Substitutions in an antibody Fv modelled against a DUF3104 domain-containing protein

The target is a DUF3104 domain-containing protein from Euhalothece natronophila, and the sequence used may be a single domain of it. Its site is an acidic surface of helices, strands and loops. All structures and outcomes here are computed rather than measured, so even plausible effects on binding remain predictions.

Target sequence: MSDENHTVFYGLRTEPDTDSPMQVAMVVNMGGDPLTVTLGDWLQLDLEEWEIAIASPGVTIEDLHAFELSDSQGVLLKPKKQ

Starting Fv: VH: QVQLQQSGADLVRPGASVKLSCTASGFIFPGLNIHWVKQRPEQGLEWIGRINLYRGTAKYAPKFQDKATLTADTSSNTAYLQLSSLTSEDTAVYYCGRITSKISWGQGTTLTVSS VL: DIVMTQSQKLMSTSVGDRVSITCKASQIVKKRLAWYQQKPGQSPKPLIYLASLRDTGVPDRFTGSGSGTDFTLTINNVQSDDLADYFCLQLLDYPYTFGAGTKLELK

Here is the predicted structure of the unmutated complex.
């Protein structure tokens, strides 16, 4: 998925394991300009249930509900452990 | 995209218990949290707690810890708010809601506690 | 608990006016602040989330501003349909807490 004005890739990925489905949410900014990410809105996620798995160098996230990604930065989110 | 449908109005006597329901429909991810709030005209809005619809785990505001019990039925995507030892102070409209970055409410359930 | 204070309980205005409703948090809530409209007999209608973002279908004349502890909902060119109660809500920490509301009325 991407927005109209930037080359941004984001999405939700699941594994076909019904007992323990692995899910990840990802966003990558390839649009050139800094981007405010509201991934909970874009993917309708309850972000309390998610955590950062991987983030590009230099990414600072003080609030998972809204954070900035510079050009060529991305984050990968995973569900919190049970 | 998620729609919330609440149970109908209820009239109950003091000292009884009641169980209000909130059914989620639409595209539902694992980890969906359903929040509950209470609204009385003179007391305003109060957050009761939330329950994870999939895990069944709940968190409560301290004020409601001894009044409210949140449960869930994953097979029907339904959250329940049980209120015990009812008094006139429990007369209110109760909303369930989904809170992501945005909030969406159900239509509300009016509870009247009357002798 | 984080206390949300709306210092004005009642504001009188005229159609076409600009109105600013304030909300103060007792501690920093970052941008985790929402605004709701409620009319008599109706459910609360979301207006603003993340302090400044309009919900779907909310007219441009509604703007949210602020961060940290001091927040403002501004209604430009007030319409008669805007006469309602307005609430702020912090969504940073449990228990989530609401302001007591500000009623907007004519005159």
């Amino acid at each position: 998925m991407s927005d109209e004005n930037h080359t941004v890739f984001y999405g939700l990925r699941t594994e076909p394991d019904t007992d323990s489905p692995m899910q990840v949410a990802m966003v990558v900014n390839m649009g050139g300009d800094p981007l405010t990410v509201t991934l909970g809105d874009w993917l309708q996620l309850d972000l309390e249930e998610w955590e950062i798995a991987i983030a590009s160098p230099g990414v600072t996230i003080e609030d998972l509900h809204a954070f900035e990604l510079s050009d060529s930065q991305g984050v990968l989110l995973k569900p919190k452990k049970q | 995209q998620v729609q919330l449908q609440q149970s109908g109005a209820d009239l109950v006597r003091p000292g009884a218990s009641v169980k209000l329901s909130c059914t989620a429909s639409g595209f539902i991810f694992p980890g969906l949290n359903i929040h509950w709030v209470k609204q009385r005209p003179e007391q305003g809005l109060e957050w009761i707690g939330r329950i994870n619809l999939y895990r069944g785990t709940a968190k409560y505001a301290p004020k409601f810890q001894d009044k409210a019990t949140l449960t869930a039925d994953t097979s029907s995507n339904t959250a329940y708010l049980q209120l015990s030892s009812l008094t006139s102070e429990d007369t209110a409209v109760y909303y369930c809601g989904r809170i992501t970055s945005k909030i969406s409410w159900g239509q509300g359930t009016t509870l009247t506690v009357s002798s | 608990d984080i206390v949300m204070t709306q210092s004005q309980k009642l504001m009188s205005t005229s159609v076409g006016d600009r109105v600013s409703i304030t909300c103060k948090a007792s501690q920093i809530v970052k941008k985790r602040l929402a605004w709701y409209q409620q009319k008599p007999g109706q459910s609360p209608k979301p207006l603003i989330y993340l302090a400044s973002l309009r919900d779907t279908g909310v007219p441009d004349r509604f703007t949210g501003s602020g961060s940290g502890t001091d927040f403002t909902l501004t209604i430009n060119n007030v319409q008669s349909d805007d006469l309602a109660d307005y609430f702020c809500l912090q969504l940073l920490d449990y228990p989530y807490t609401f302001g007591a509301g500000t009623k907007l009325e004519l005159k």

Binder residues carry the prefix H: (heavy chain) or L: (light chain), and unprefixed residues belong to the target. Numbering is sequential along each chain, not by an antibody scheme. The starting Fv meets target Asp41, Asp46, Glu48, Glu49 and Asp63 with arginines and lysines. Each round is compared with the best design so far, called the template, which is initially the starting Fv.

Round 1 introduces H:p.Ser101His in CDR-H3, and predicted engagement of the target wanes sharply. The serine only grazes Gly40, Asp41 and His65, whereas the histidine variant yields no reliable model of the complex. An imidazole ring may need more room than this spot offers.

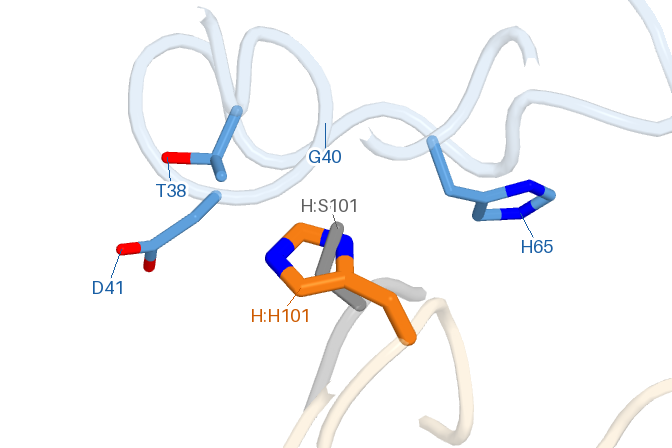
H:p.Ser101His near Thr38, Gly40, Asp41 and His65, with the old side chain gray, the new one orange and target residues blue. Dashes in these pictures mark polar contacts in a single prediction; the discussion ignores those that don't recur across predictions.

Round 2 pairs H:p.Arg55Ile in CDR-H2 with H:p.Ser101Phe, and the predicted call is far worse. H:Arg55 forms a salt bridge with Glu49, hydrogen-bonds to the Lys80 backbone and lies against Gln82. Isoleucine cannot make those polar bonds, and phenylalanine puts another ring at H:101. No dependable pose emerges, and either substitution could be responsible.

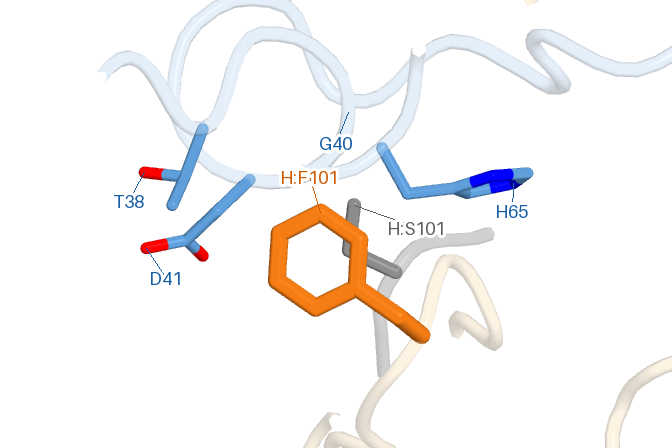
H:p.Ser101Phe with target Thr38, Gly40, Asp41 and His65.

Round 3 combines L:p.Tyr49Ile and L:p.Tyr94Phe, which are computed to fall far below the template. L:Tyr49, in the framework, touches and hydrogen-bonds to Asp41, and L:Tyr94 in CDR-L3 does the same with Glu48. The variant cannot be placed with confidence. Each substitution removes a hydroxyl facing a carboxylate, a plausible cost that cannot be apportioned between them.

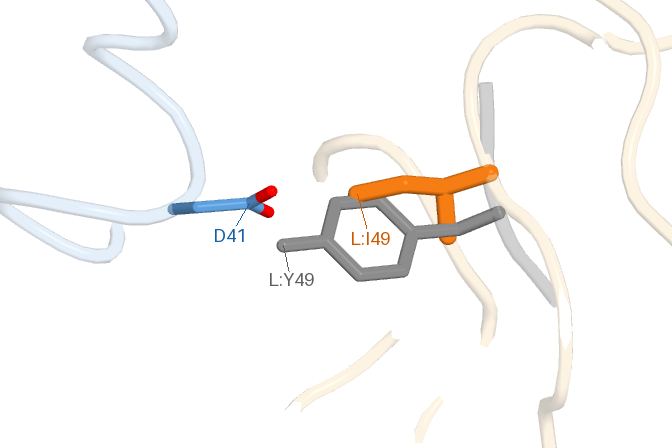
L:p.Tyr49Ile with target Asp41.

Round 4 introduces H:p.Ser101Lys, and modelled engagement drops steeply. The serine's faint contacts give way to an unresolved pose. A positive charge near Asp41 might seem suitable, so this result, like that for histidine, suggests that space matters more than charge here.

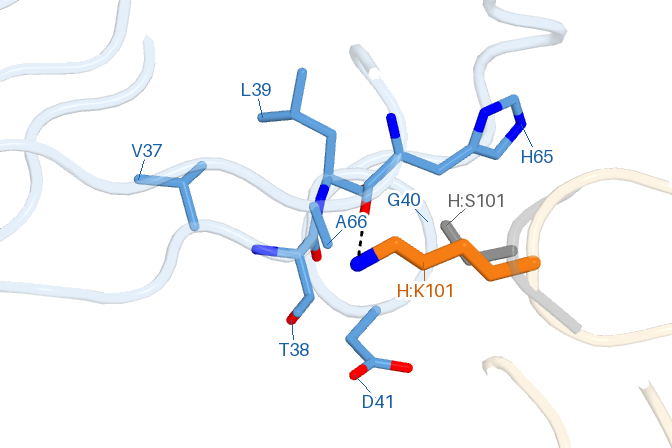
H:p.Ser101Lys with the target stretch Val37 to Asp41, His65 and Ala66.

Round 5 pairs H:p.Arg55Tyr with L:p.Tyr94His, and the predicted call is about even, leaving the template in place. H:Tyr55 still rests on Gln82 but lacks the arginine's bonds to Glu49 and Lys80. L:His94 retains the hydrogen bond to Glu48 without the tyrosine's packing, and H:Lys59 loses its salt bridge to Glu48. The contacts do not explain why these losses are tolerated.

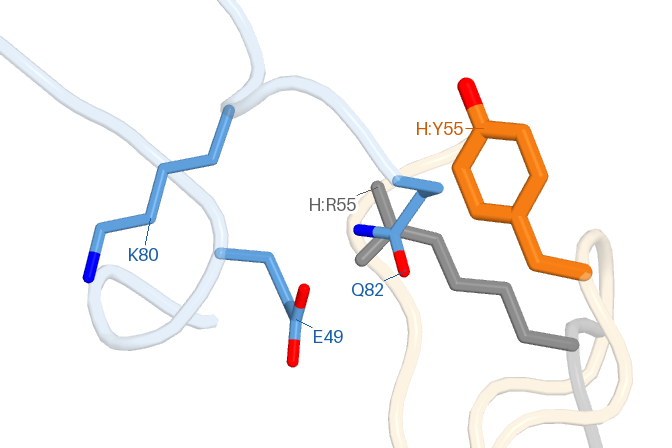
H:p.Arg55Tyr with target Glu49, Lys80 and Gln82.

Round 6 combines H:p.Thr100Lys and H:p.Ser101Lys, a pair computed to be far inferior to the template. H:Thr100 sits against Leu45 and Asp46, but with adjacent lysines in CDR-H3 no credible complex is obtained. H:p.Ser101Lys has this effect alone, so little is learned about H:100.

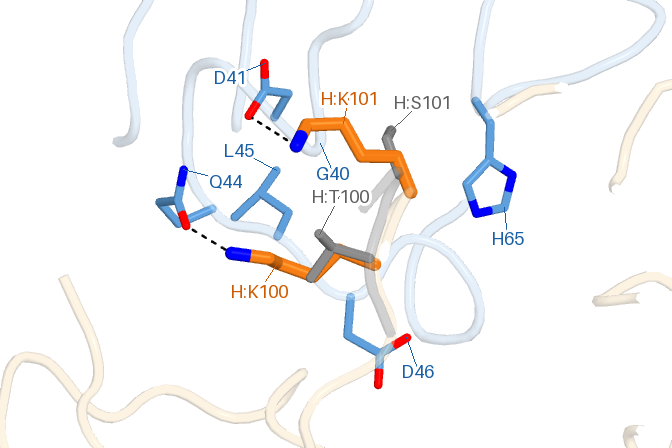
H:p.Thr100Lys and H:p.Ser101Lys with target Gly40, Asp41, Gln44, Leu45, Asp46 and His65.

Round 7 introduces H:p.Arg98Tyr and L:p.Tyr49Arg, and predicted engagement weakens greatly. H:Arg98, in CDR-H3, bonds to the Gln44 backbone and forms a salt bridge with Asp46, which a neutral tyrosine cannot do. Arginine at L:49 could in principle pair with Asp41, but it displaces a ring already bonded there. The pose is too uncertain to distinguish the two effects.

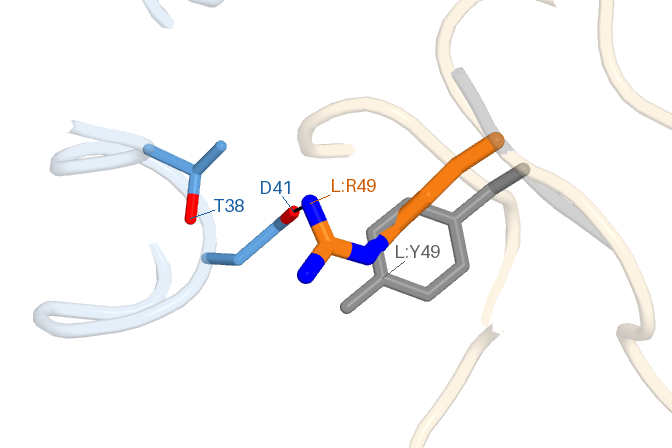
L:p.Tyr49Arg with target Thr38 and Asp41.

Round 8 makes the CDR-H3 substitution H:p.Ile99Tyr, and the predicted call is better. The isoleucine hardly reaches Asp46, whereas the tyrosine packs against His65, although H:Lys102 loses its packing on Asp41. The longer aromatic side chain probably spans a gap that isoleucine leaves open. This variant becomes the template.

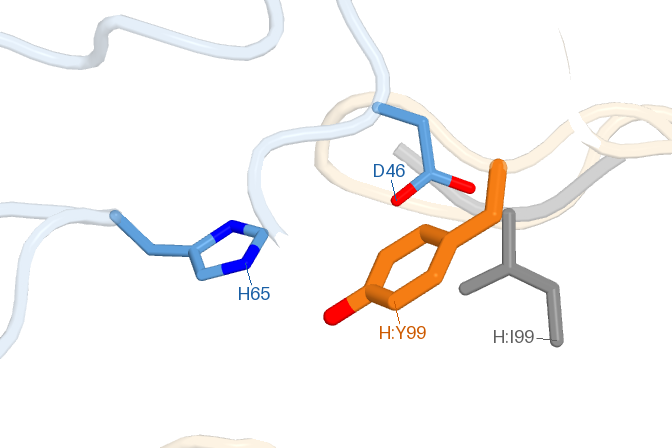
H:p.Ile99Tyr with target Asp46 and His65.

Round 9 introduces H:p.Thr100Asn, computed to lie far below the new template. H:Thr100 now nestles against Gly40 and Gln44, and the asparagine variant has no trustworthy pose. The two residues are similar in size, so threonine's branched shape and methyl group may be what fits.

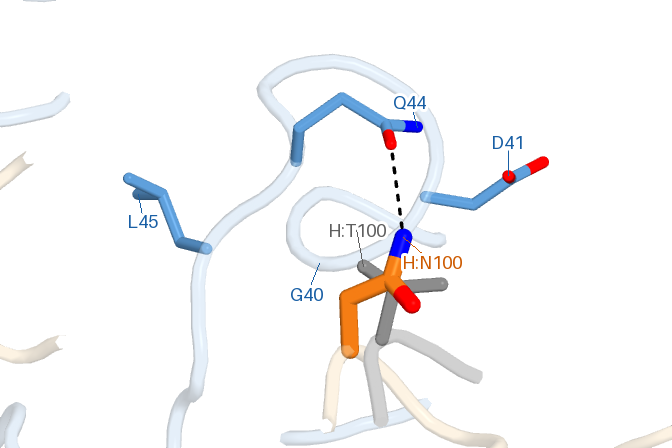
H:p.Thr100Asn with target Gly40, Asp41, Gln44 and Leu45.

Round 10 introduces H:p.Thr100Trp, and modelled engagement falls sharply. The threonine's fit against Gly40 and Gln44 is replaced by no definable interface. A bulky indole is probably hard to accommodate so close to the target backbone.

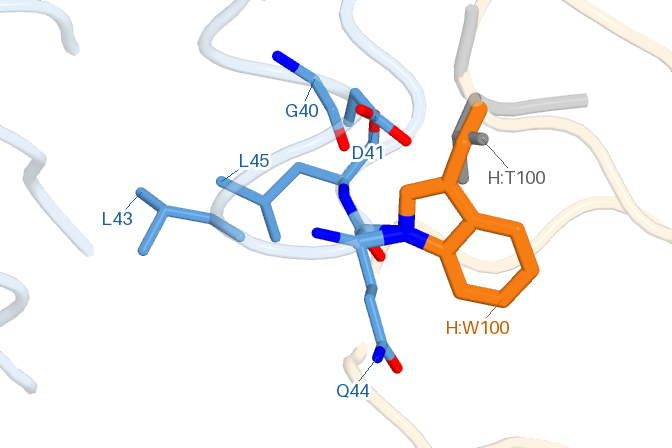
H:p.Thr100Trp with target Gly40, Asp41, Leu43, Gln44 and Leu45.

Round 11 makes H:p.Pro30Phe in CDR-H1, and the predicted call is essentially no difference. Proline rests on Gln23, whereas phenylalanine makes a backbone hydrogen bond to Gln23 and leans on Pro79. H:Asn52 also gains a hydrogen bond to Glu49. These gains may be offset by the loss of proline's rigidity, and the template keeps H:Pro30.

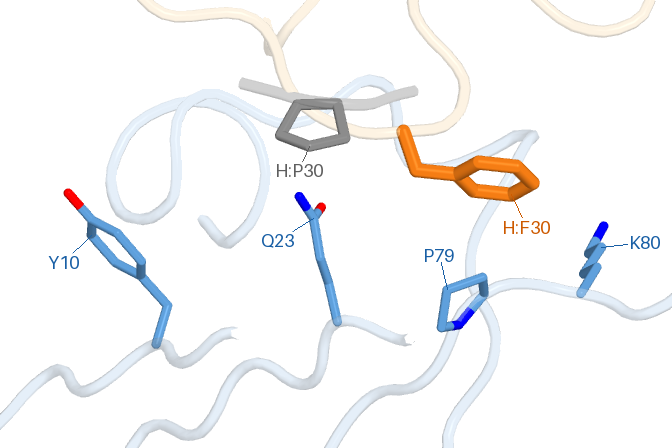
H:p.Pro30Phe with target Tyr10, Gln23, Pro79 and Lys80.

Round 12 combines L:p.Lys31Asn in CDR-L1 with L:p.Leu53Phe in CDR-L2, and the pair is computed to surpass the template. The lysine has no lasting contact, but the shorter asparagine hydrogen-bonds to Asp63. The leucine only brushes Thr38, while phenylalanine covers both Thr36 and Thr38, as suits a flat ring on a strand surface.

The heavy chain also resettles. H:Phe27 reaches Tyr10, the H:Pro30 backbone bonds to Trp50, and H:Tyr99 moves from His65 to Asp46. H:Asn33 loses its packing on Asp46, and H:Thr100 leaves Gly40. Neither substitution can be credited separately, and both enter the template.

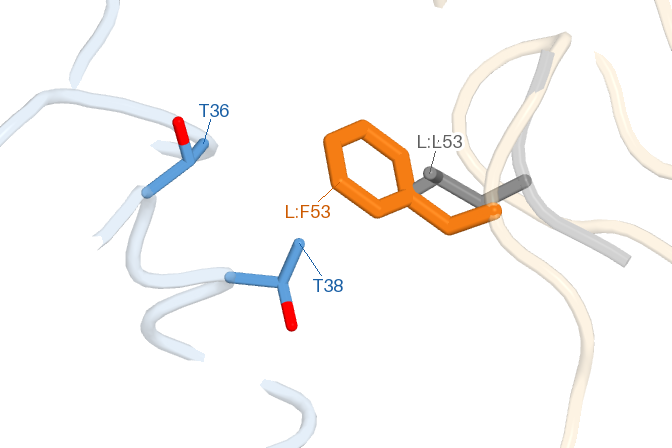
L:p.Leu53Phe with target Thr36 and Thr38.

Round 13 introduces H:p.Arg98Asn and L:p.Tyr94Thr, and predicted engagement wanes. The arginine hydrogen-bonds to Gln44, and the tyrosine bonds to and packs against Glu48. Neither replacement holds a contact, presumably because both are too short. The Tyr10 and Trp50 contacts from round 12 also go, as does the H:Arg50 salt bridge to Glu49. New contacts from H:Asn33 to Asp46, H:Arg55 to Glu49 and H:Tyr99 to His65 evidently do not compensate.

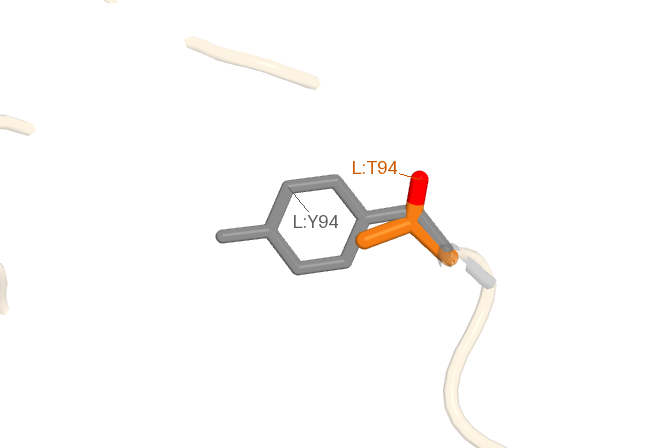
L:p.Tyr94Thr, with the old binder laid onto the new pose and no target residue near enough to draw.

Round 14 applies H:p.Thr100Asn to the current template, and the predicted call is far worse. The threonine now packs only against Gln44, yet asparagine again leaves the pose undetermined. The repeat suggests that threonine may also help to shape CDR-H3.

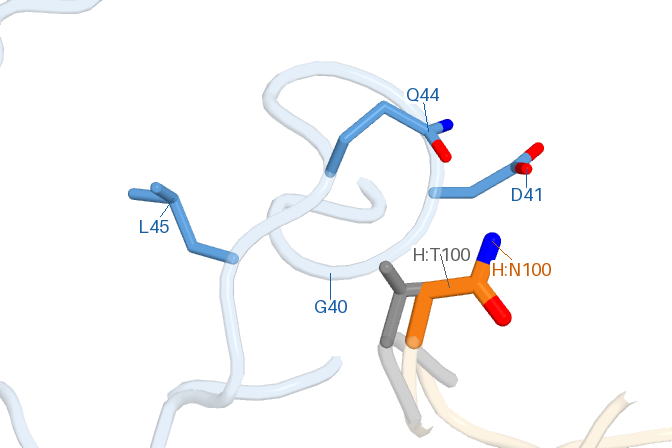
H:p.Thr100Asn with target Gly40, Asp41, Gln44 and Leu45.

Round 15 makes H:p.Phe27Pro in CDR-H1, computed to be roughly equivalent to the template. Phenylalanine lies against Tyr10 and proline makes no stable contact, while H:Arg55 recovers its salt bridge to Glu49. The aromatic contact appears dispensable, or is balanced by that gain. The substitution is not retained.

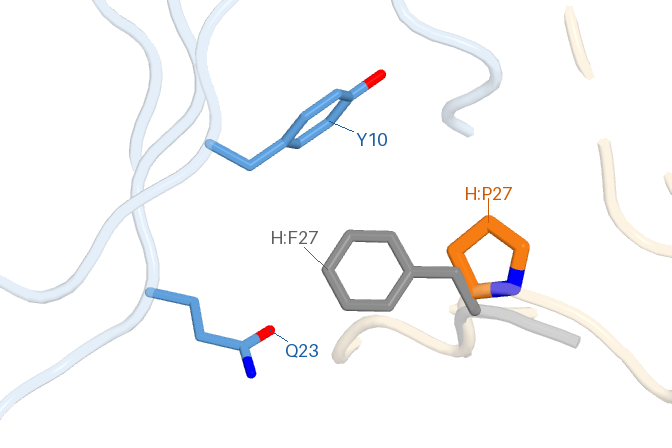
H:p.Phe27Pro with target Tyr10 and Gln23.

Round 16 introduces L:p.Leu50Gln in CDR-L2, and modelled engagement declines. Leucine packs against Thr38 and His65, whereas glutamine touches Ala66 instead. The L:Asn31 bond to Asp63 and the H:Phe27 contact with Tyr10 are lost, although H:Asn33, H:Arg55 and H:Tyr99 gain contacts with Asp46, Glu49 and His65, respectively. A polar amide seems a poorer fit here than a compact nonpolar side chain.

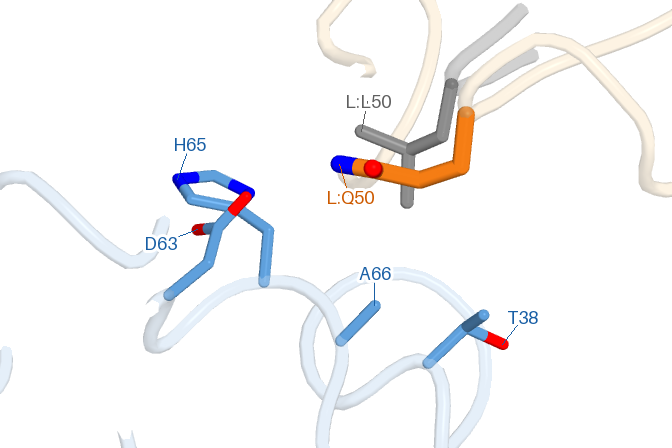
L:p.Leu50Gln with target Thr38, Asp63, His65 and Ala66.

Round 17 introduces L:p.Leu50Arg, and the predicted call is far worse. The leucine's packing on Thr38 and His65 gives way to a complex that cannot be reliably modelled. Although Asp63 is nearby, a long charged side chain appears even less suitable than glutamine.

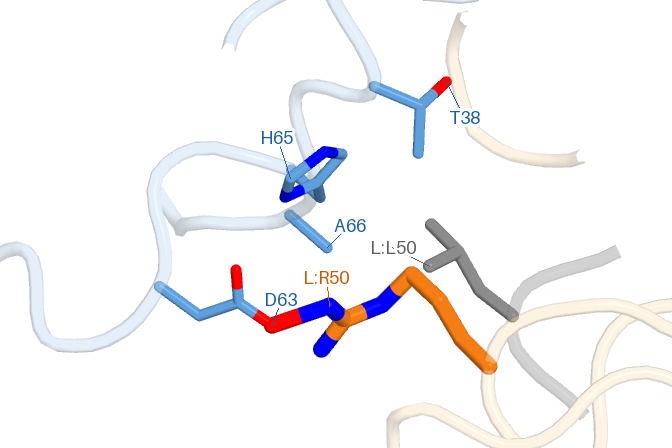
L:p.Leu50Arg with target Thr38, Asp63, His65 and Ala66.

Round 18 makes H:p.Phe29Met in CDR-H1, computed to improve on the template. Methionine keeps the phenylalanine's contacts with Tyr10, Gln23 and Leu45 and adds Trp50, against which H:Pro30 now packs as well. A flexible nonpolar chain probably follows this largely hydrophobic patch more closely than a rigid ring. The substitution is carried forward.

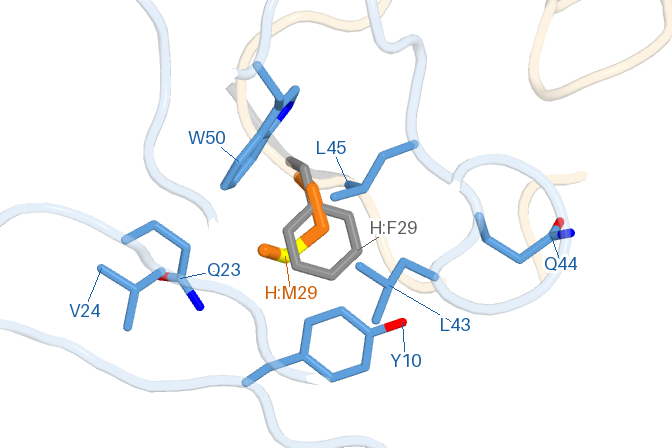
H:p.Phe29Met with target Tyr10, Gln23, Val24, Leu43, Gln44, Leu45 and Trp50.

The round 18 variant is the best design overall, carrying H:p.Phe29Met, H:p.Ile99Tyr, L:p.Lys31Asn and L:p.Leu53Phe. It is predicted to be far better than the starting Fv, with moderate confidence in the modelled interface.

Final Fv: VH: QVQLQQSGADLVRPGASVKLSCTASGFIMPGLNIHWVKQRPEQGLEWIGRINLYRGTAKYAPKFQDKATLTADTSSNTAYLQLSSLTSEDTAVYYCGRYTSKISWGQGTTLTVSS VL: DIVMTQSQKLMSTSVGDRVSITCKASQIVKNRLAWYQQKPGQSPKPLIYLASFRDTGVPDRFTGSGSGTDFTLTINNVQSDDLADYFCLQLLDYPYTFGAGTKLELK

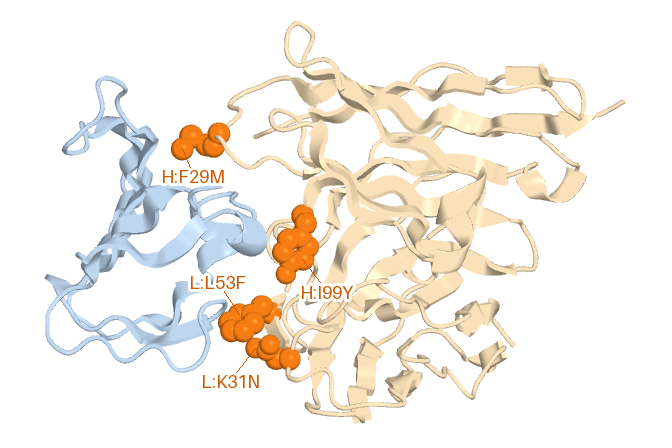
The whole final complex, with the target pale blue, the binder pale orange and the side chains that differ from the start as orange spheres.

The predictions favor a binder that meets the target's acidic residues with positive charges and hydrogen-bond donors. H:Arg50 pairs with Glu48 and Glu49, H:Lys59 with Glu48, H:Lys102 with Asp41 and L:Arg32 with Asp63, while H:Asn33 bonds to Asp46 and Glu49. These residues are never substituted, so their roles rest on modelled contacts alone. Evidence from paired substitutions supports keeping H:Arg98 for Gln44, L:Tyr49 for Asp41, and a donor at L:94, tyrosine or perhaps histidine, that reaches Glu48.

Around this polar network, the predictions favor well-fitted packing: flexible methionine at H:29 against Tyr10, Leu45 and Trp50, tyrosine at H:99 near Asp46 and His65, and leucine at L:50 against Thr38 and His65. Phenylalanine at L:53, over Thr36 and Thr38, is favored together with asparagine at L:31 for Asp63. H:27, H:30 and possibly H:55 allow some variation without predicted gain.

The changes to avoid are larger side chains at H:Ser101, replacement of H:Thr100, and polar or charged residues at L:50. Despite the acidity of the site, no variant that introduces a lysine or arginine is favored, which suggests that added charge cannot make up for poor fit.